The target is a bacterial DUF7716 domain-containing protein.

Target sequence: MNLDKFYRRKISISEVIDCARLFNDDDTDKFAKFPYIYISSDEDESILDLETVCYLDNGPKIMDGKEVFPDFVNENGLDILCSGDVFMDVYDDLDERYPNFTKDQFIDALNYYMDNDDYIEF

Starting nanobody, numbered sequentially along the chain: EVQLVESGGGLVQPGGSLRLSCAASGVLFDIKAVGWFRQAPGKGREFVATHRIIKDTSRTNYADSVKGRFTISRDNAGNSVYLQMNSLRAEDTAVYYCLFKVANPLIKNSWDDYWGQGTQVTVSS

Predicted starting complex, target first:
Amino acid sequence: MNLDKFYRRKISISEVIDCARLFNDDDTDKFAKFPYIYISSDEDESILDLETVCYLDNGPKIMDGKEVFPDFVNENGLDILCSGDVFMDVYDDLDERYPNFTKDQFIDALNYYMDNDDYIEF
Amino acid sequence: EVQLVESGGGLVQPGGSLRLSCAASGVLFDIKAVGWFRQAPGKGREFVATHRIIKDTSRTNYADSVKGRFTISRDNAGNSVYLQMNSLRAEDTAVYYCLFKVANPLIKNSWDDYWGQGTQVTVSS
């Protein structure tokens, strides 16, 4: 699944979940990496919902021992919400244990994961 | 910079066994997942096995082609991962790569990938 057409554009978390579903269902490149998810530095990341606006881009690179974010992220005042690995780890856990999960349940699971470094139990 | 060092590859006859090892050359803190991937000549990289490390549970997944024949494991300290490969077949011939996913110490909710350089496994009569 190639998500490049969604990079560096306003996208809701609801739409990112749809991308994750399509990415998880695509078996042509099982090892492609899901993009990093960024939000505006002005957003309160402790209060996420399906309408939260975010952005997809590449992850940071290491330069001179420091993390360097993509130019788009820096130029638009964005902060990292999570890596694609974290987002997909939460998705894959729910898909396995609660295969009919709703998007609201995903938001609860993601918030729980980011707060507790653990998978939610419903 | 931490490097992953793979070993245990080689030439083996069909039906044989090999045990691959992968060790970090330094200290990795907060390892989130470990895994094995492989790449056969003329093919893309293929998932083999992963082991997710979580505080109360762990979860292991295998590619369908290796279920029941391969077993991923790690040592108590978590800095080494192993792949026990039994009942090897010609189609298991590939370069095997280990992967560690490690929490980024500077950026919350972000993982970094550490890949090994690969070890060759050849299954031939």
């Amino acid at each position: 699944m190639n998500l490049d057409k969604f990079y560096r554009r306003k996208i809701s978390i609801s739409e990112v979940i749809d991308c994750a579903r399509l990415f998880n269902d695509d078996d042509t490149d099982k090892f492609a990496k899901f993009p990093y998810i960024y939000i505006s530095s002005d957003e309160d990341e402790s209060i996420l919902d399906l309408e939260t606006v975010c952005y997809l881009d590449n992850g940071p690179k290491i330069m001179d021992g420091k993390e360097v974010f993509p130019d788009f992220v820096n130029e638009n005042g964005l902060d990292i919400l999570c890596s694609g690995d974290v987002f997909m780890d939460v998705y894959d856990d729910l898909d396995e244990r609660y295969p009919n999960f709703t998007k609201d349940q995903f938001i609860d699971a993601l918030n729980y994961y980011m707060d507790n470094d653990d998978y939610i139990e419903f | 910079e931490v490097q992953l060092v793979e070993s245990g590859g080689g030439l083996v006859q069909p039906g044989g066994s090999l045990r691959l090892s992968c060790a970090a050359s330094g200290v990795l803190f907060d390892i989130k997942a470990v895994g094995w991937f492989r790449q056969a000549p003329g093919k893309g990289r293929e998932f083999v096995a992963t082991h997710r490390i979580i505080k109360d549970t762990s979860r292991t997944n295998y590619a369908d082609s290796v279920k029941g024949r391969f077993t991923i494991s790690r040592d108590n300290a978590g800095n080494s991962v192993y792949l026990q490969m039994n009942s090897l077949r010609a189609e298991d011939t590939a370069v095997y790569y280990c992967l560690f996913k490690v929490a980024n110490p500077l950026i919350k909710n972000s993982w970094d990938d550490y890949w090994g350089q690969g070890t060759q496994v050849t299954v031939s009569s």

All structures and binding changes here are computed predictions, and none is confirmed by measurement.

## Design 1: positions 54, 101 and 111

With Ile54Gly in CDR2 and Lys101Arg and Trp111Tyr in CDR3, predicted binding gets better. Tyr111 lies against the target's Asp85, Val86 and Asp89, as tryptophan did, but trades backbone hydrogen bonds to target Tyr36 and Ser83 for hydrogen bonds to Asp89 and Tyr113. Arg101 keeps the salt bridge to target Asp85 and also reaches Asp89, while Gly54 gives up packing against target Tyr119.

A hydroxyl and a broad guanidinium group plausibly suit this acidic patch, although no mutation can be credited alone. This design becomes the parent.

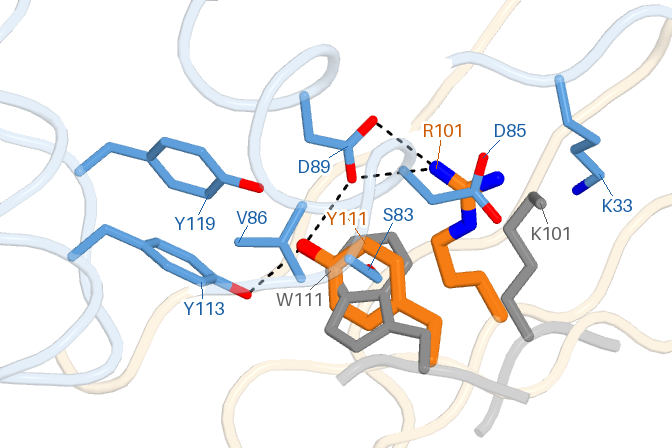
Trp111Tyr and Lys101Arg near target Asp85, Val86, Asp89 and Tyr113, with old side chains gray, new ones orange and target residues blue. Here and below, any dashes link polar atoms that lie close in one sampled model; only those that persist from model to model count as bonds in the text.

## Design 2: position 58

Ser58Gly, in CDR2, appears to improve binding in the prediction. Serine has no lasting target contact, whereas the glycine backbone hydrogen-bonds to target Glu96. The nanobody also repositions, bringing its framework residues Phe37 and Phe47 against the target's Phe31 and Lys30, respectively. Glycine's small size and flexibility probably allow this approach. The mutation is kept in the new parent.

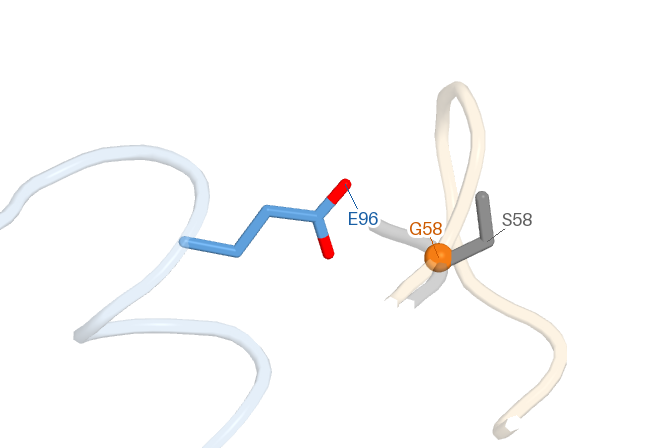
Ser58Gly beside target Glu96, with the old binder laid onto the new pose.

## Design 3: positions 103 and 106

Predicted affinity following Ala103Leu and Leu106Tyr, both in CDR3, turns out lower. Leu103 reaches target Asp117, where alanine had no steady partner. Tyr106 only grazes target Glu67, like the leucine before it, so the ring adds bulk without a new interaction. These contacts do not explain the decline, and the parent stays.

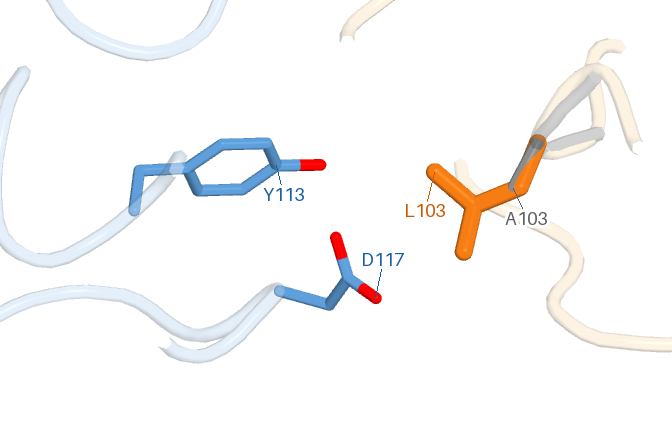
Ala103Leu with target Tyr113 and Asp117.

## Design 4: positions 56 and 111

Now, when it comes to Asp56Asn and Tyr111Phe, modelled binding gets much worse. In CDR2, residue 56 exchanges contact with target Arg97 for a backbone hydrogen bond to Asp118. Phe111 still rests against target Asp85 and Val86, but without a hydroxyl it cannot hydrogen-bond to Asp89 or Tyr113. That loss is a likely cause, though removing a negative charge near target Arg97 may also matter. Both mutations are dropped.

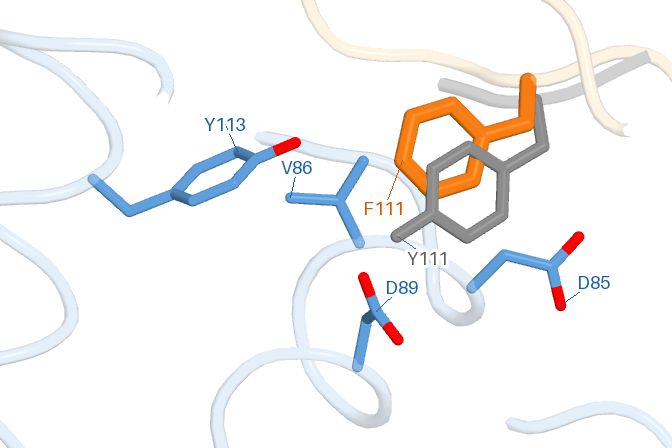
Tyr111Phe among target Asp85, Val86, Asp89 and Tyr113.

## Design 5: position 58

Gly58Lys is predicted to impair binding. Lysine might seem a natural partner for target Glu96, yet it finds no stable contact, and the backbone hydrogen bond disappears. The pose shifts, and binder Phe47 leaves target Lys30. Since serine also fares worse than glycine, this position seems to reward a close backbone approach more than a side chain. The parent keeps Gly58.

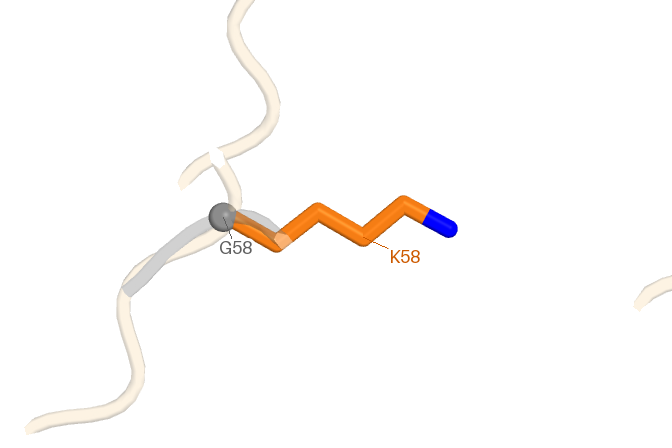
Gly58Lys, with the old binder laid onto the new pose and no target residue close enough to draw.

## Design 6: positions 30, 58 and 110

Computed affinity following Asp30Tyr, Gly58Asn and Ser110Tyr turns out far lower. The complex cannot be modelled reliably, so we can reason only from the parent. There, Asp30 in CDR1 sits near the like charge of target Asp117, Gly58 bonds to target Glu96, and Ser110 in CDR3 brushes target Tyr36, Ser83 and Val86. Larger side chains at 58 or 110 could obstruct the fit, but the cause is uncertain. Nothing is carried forward.

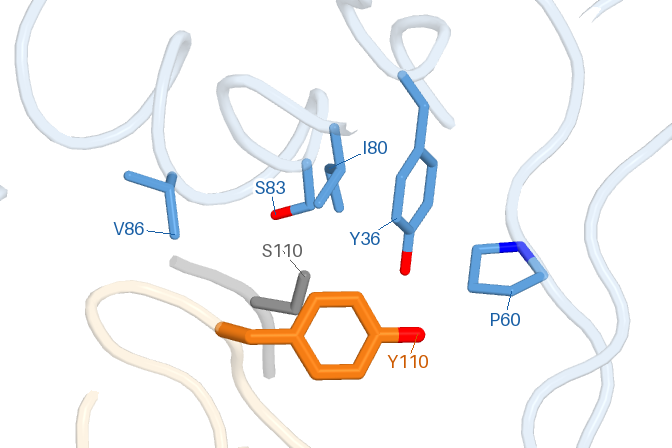
Ser110Tyr near target Tyr36, Ser83 and Val86, with the variant laid onto the parent's pose.

## Design 7: positions 33 and 108

With Ala33Met in CDR1 and Lys108Tyr in CDR3, predicted binding gets much worse, and again no trustworthy pose emerges. In the parent, Ala33 has no steady target contact, while Lys108 pairs with target Glu45 and lies along Ile80. Tyrosine cannot supply that positive charge, and methionine might disturb the nanobody's own packing. Either could be responsible, and both are discarded.

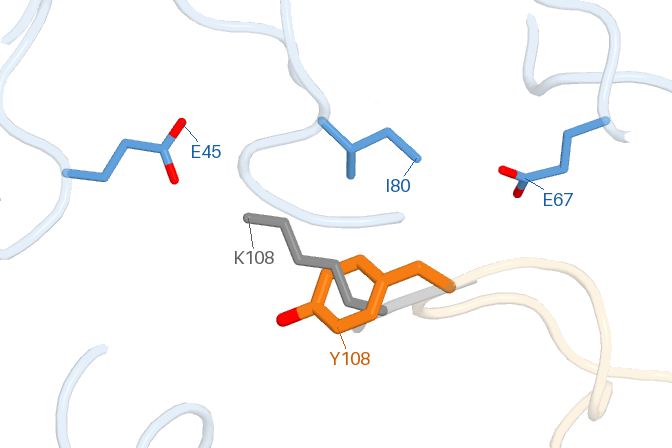
Lys108Tyr with target Glu45, Glu67 and Ile80.

## Design 8: position 29

Phe29Tyr appears to have essentially no effect on modelled binding. Neither ring makes lasting contact with the target from this CDR1 position, so the added hydroxyl presumably has nothing there to engage. The parent retains phenylalanine.

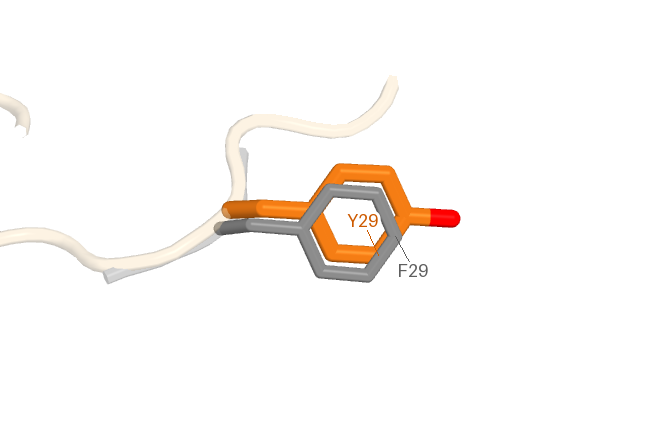
Phe29Tyr, with no target residue near enough to draw.

## Design 9: positions 109 and 110

Predicted affinity following Asn109Ser and Ser110Tyr turns out much lower. Asn109 is a well-connected CDR3 residue: it hydrogen-bonds to the backbone of target Leu81, nestles against Cys82 and Met114, and pairs backbone to backbone with Ser83. The shorter serine retains only a backbone hydrogen bond to Ser83. Tyr110 moves to touch target Ile62, and binder Lys32 loses its salt bridge to target Asp117.

Shortening one residue while enlarging its neighbor probably unseats the loop. The parent is unchanged.

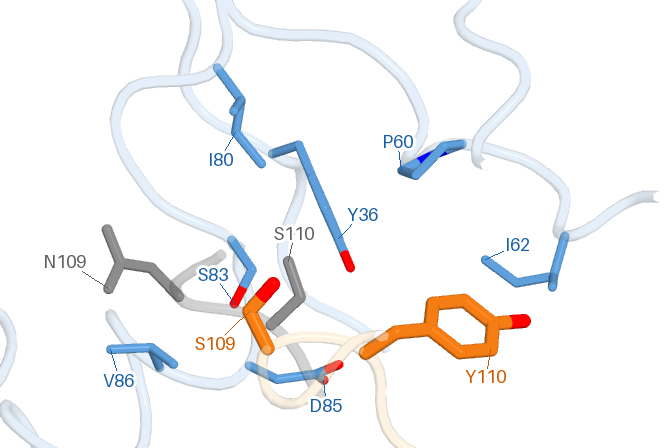
Asn109Ser and Ser110Tyr near target Tyr36, Ile62, Ser83 and Val86.

## Design 10: positions 107 and 110

Now, when it comes to Ile107Leu and Ser110Val, computed binding gets worse. Ile107, in CDR3, touches target Pro60 and Glu67, but leucine keeps only Glu67. Val110, like serine, makes just glancing contacts. Between them, binder Lys108 loses its hold on target Glu45 and Ile80. This suggests that even conservative changes in shape can displace a neighbor. Neither mutation is kept.

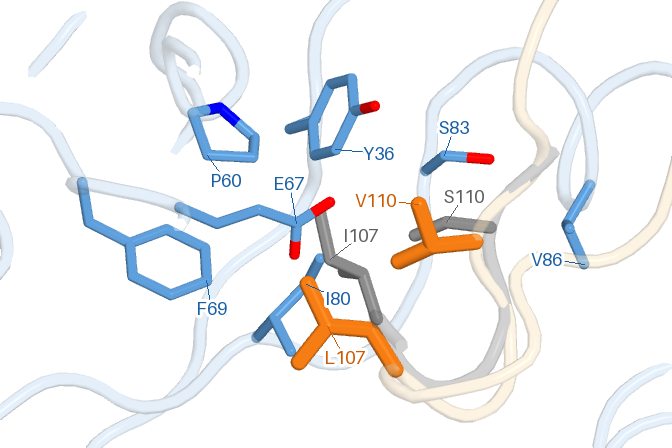
Ile107Leu and Ser110Val near target Tyr36, Pro60, Glu67 and Ile80.

## Design 11: positions 54, 59 and 110

Together, Gly54Tyr, Arg59Gln and Ser110Asn are predicted to impair binding severely, and the pose is too uncertain to interpret. In the parent, Arg59 in CDR2 lies along the target helix bearing Asp92, Asp95 and Glu96, forming salt bridges with the aspartates. Neutral glutamine cannot do this. Added bulk at 54, near target Tyr119, or at 110, near target Ser83, may also contribute. The parent stands.

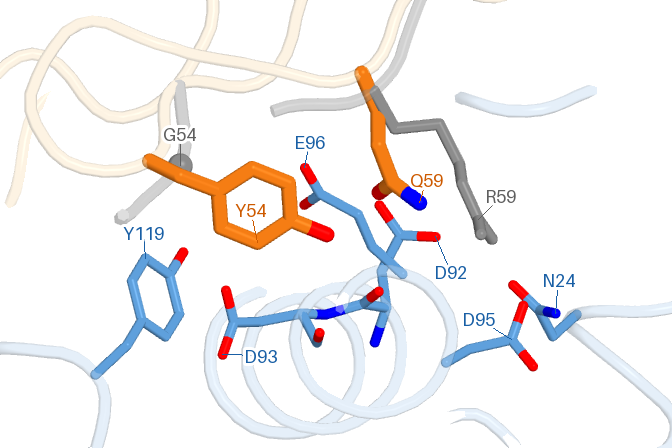
Arg59Gln and Gly54Tyr near target Asp92, Asp95, Glu96 and Tyr119, with the variant laid onto the parent's pose.

## Design 12: positions 108, 110 and 113

Modelled affinity following Lys108Arg, Ser110Thr and Asp113Asn, all in CDR3, turns out lower. Arg108 preserves the salt bridge to target Glu45 but leaves Ile80, while Thr110 fits more closely against target Tyr36 and Ser83. Asn113 swaps a salt bridge to target Lys33 for a hydrogen bond to Asp85. In CDR2, Lys55 also stops pairing with the charge of target Asp118. The lost charge pairs may outweigh the new contacts, and the design is set aside.

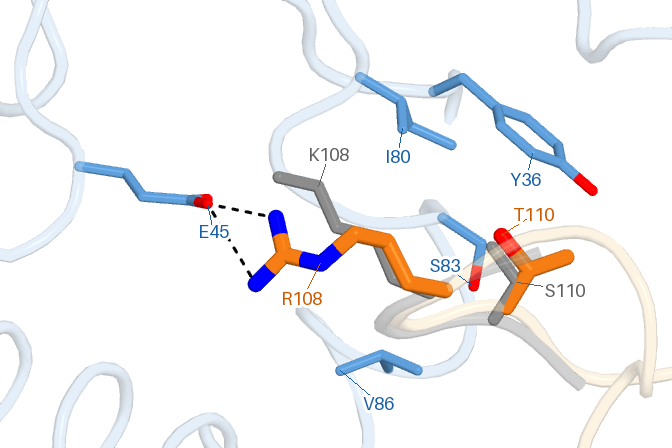
Ser110Thr and Lys108Arg with target Tyr36, Glu45, Ile80 and Ser83.

## Design 13: positions 30, 59 and 107

With Asp30Asn, Arg59Asn and Ile107Val, predicted binding gets worse. Asn30 removes a negative charge near target Asp117 but gains no partner. Asn59 hydrogen-bonds to target Asp93 and touches Arg97, at the cost of the salt bridges to Asp92 and Asp95. The smaller Val107 keeps target Pro60 but loses Glu67.

As in design 11, the acidic helix seems to prefer a positive charge at 59, though neither design isolates that change. We keep the parent.

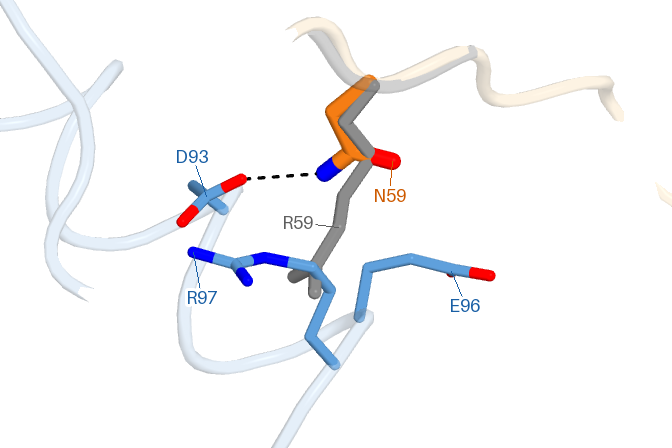
Arg59Asn near target Asp93, Glu96 and Arg97, with the old binder laid onto the new pose.

## Design 14: positions 99 and 109

Leu99Glu and Asn109Trp appear to weaken predicted binding sharply. Leu99, at the base of CDR3, contacts target Phe31, whereas glutamate only skims target Lys33. Trp109 preserves most of asparagine's contacts and adds target Tyr113, but loses the hydrogen bond to the Leu81 backbone. The pose shifts, pulling binder Phe37 and Phe47 off target Phe31 and Lys30. A charge beside an aromatic ring and extra bulk at 109 are both plausible causes. Neither mutation is retained.

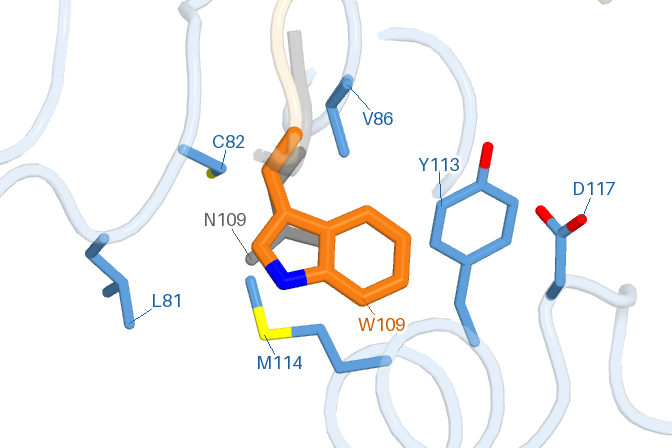
Asn109Trp among target Leu81, Cys82, Tyr113 and Met114.

## Design 15: positions 30 and 107

Computed affinity following Asp30Glu and Ile107Glu turns out far lower. Glu30 has no steady target contact. Glu107 leaves target Pro60 and Glu67 for Ile62, and binder Lys32 and Arg101 lose their salt bridges to target Asp117 and Asp85, respectively. A carboxylate probably suits this site poorly, since its surroundings are either nonpolar or already negative. The parent remains.

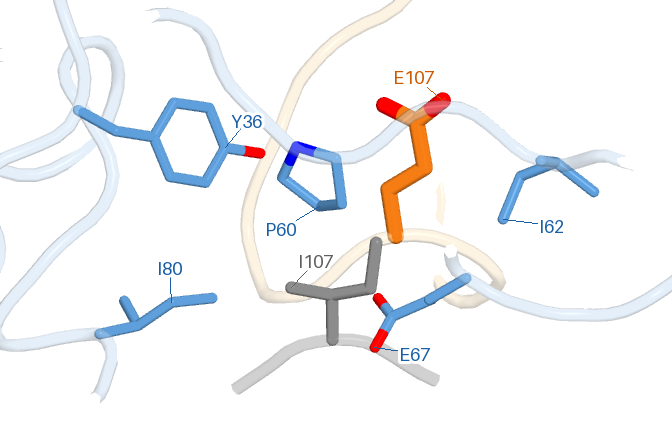
Ile107Glu near target Pro60, Ile62 and Glu67.

## Design 16: positions 103 and 104

Now, when it comes to Ala103Leu and Asn104Ser, predicted binding gets better. Leu103 again rests against target Asp117, while residue 104 has no lasting target contact before or after. Binder Lys108 gains a hydrogen bond to the backbone of target Ile80. Binder Asp30 no longer sits close to target Asp117, although binder Lys32 loses its salt bridge there.

Leu103 also appears in design 3, so its partner mutation seems to matter: Tyr106 may be a liability, or Ser104 may help the loop settle. Both mutations are carried forward.

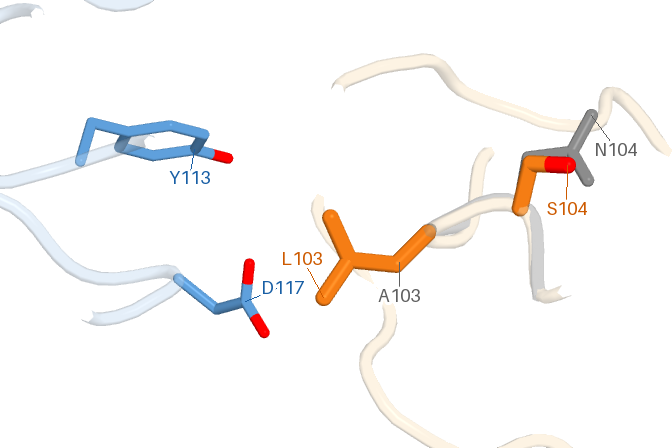
Ala103Leu and Asn104Ser with target Tyr113 and Asp117.

## The resulting nanobody

Design 16 is the best overall, combining Ile54Gly, Ser58Gly, Lys101Arg, Ala103Leu, Asn104Ser and Trp111Tyr. It is predicted to bind far better than the starting nanobody, with a confidently modelled interface.

Final sequence: EVQLVESGGGLVQPGGSLRLSCAASGVLFDIKAVGWFRQAPGKGREFVATHRIGKDTGRTNYADSVKGRFTISRDNAGNSVYLQMNSLRAEDTAVYYCLFRVLSPLIKNSYDDYWGQGTQVTVSS

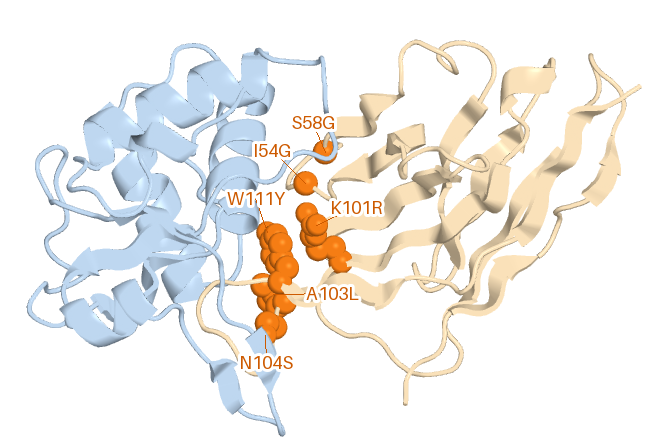
The whole final complex, with the target pale blue, the binder pale orange and side chains that differ from the start as orange spheres.

## What this target wants

The predictions favor positive side chains facing the target's acidic surface: Arg52 and Arg59 along the helix from Asp89 to Glu96, Lys55 at Asp118, Arg101 at Asp85 and Lys108 at Glu45. Binder Asp113 supplies the opposite charge for target Lys33. Position 58 does best as glycine, whose backbone reaches target Glu96.

In CDR3, they favor a hydroxyl-bearing ring at 111 for target Asp89 and Tyr113, asparagine at 109 for the Leu81 to Ser83 stretch, isoleucine at 107 by Pro60, and a small serine at 110. Leu103 fits against target Asp117 when accompanied by Ser104. Around target Phe31 and Lys30, the preference is for nonpolar surface, provided by Leu99 and the framework's Phe37, Phe47 and Trp115.

The predictions argue against a side chain at 58, acids at 99 or 107, extra bulk at 109 or 110, and removing the charges at 59, 108 or 113 or the hydroxyl at 111. Only the preference at 58 rests on single mutations, so the others are more tentative.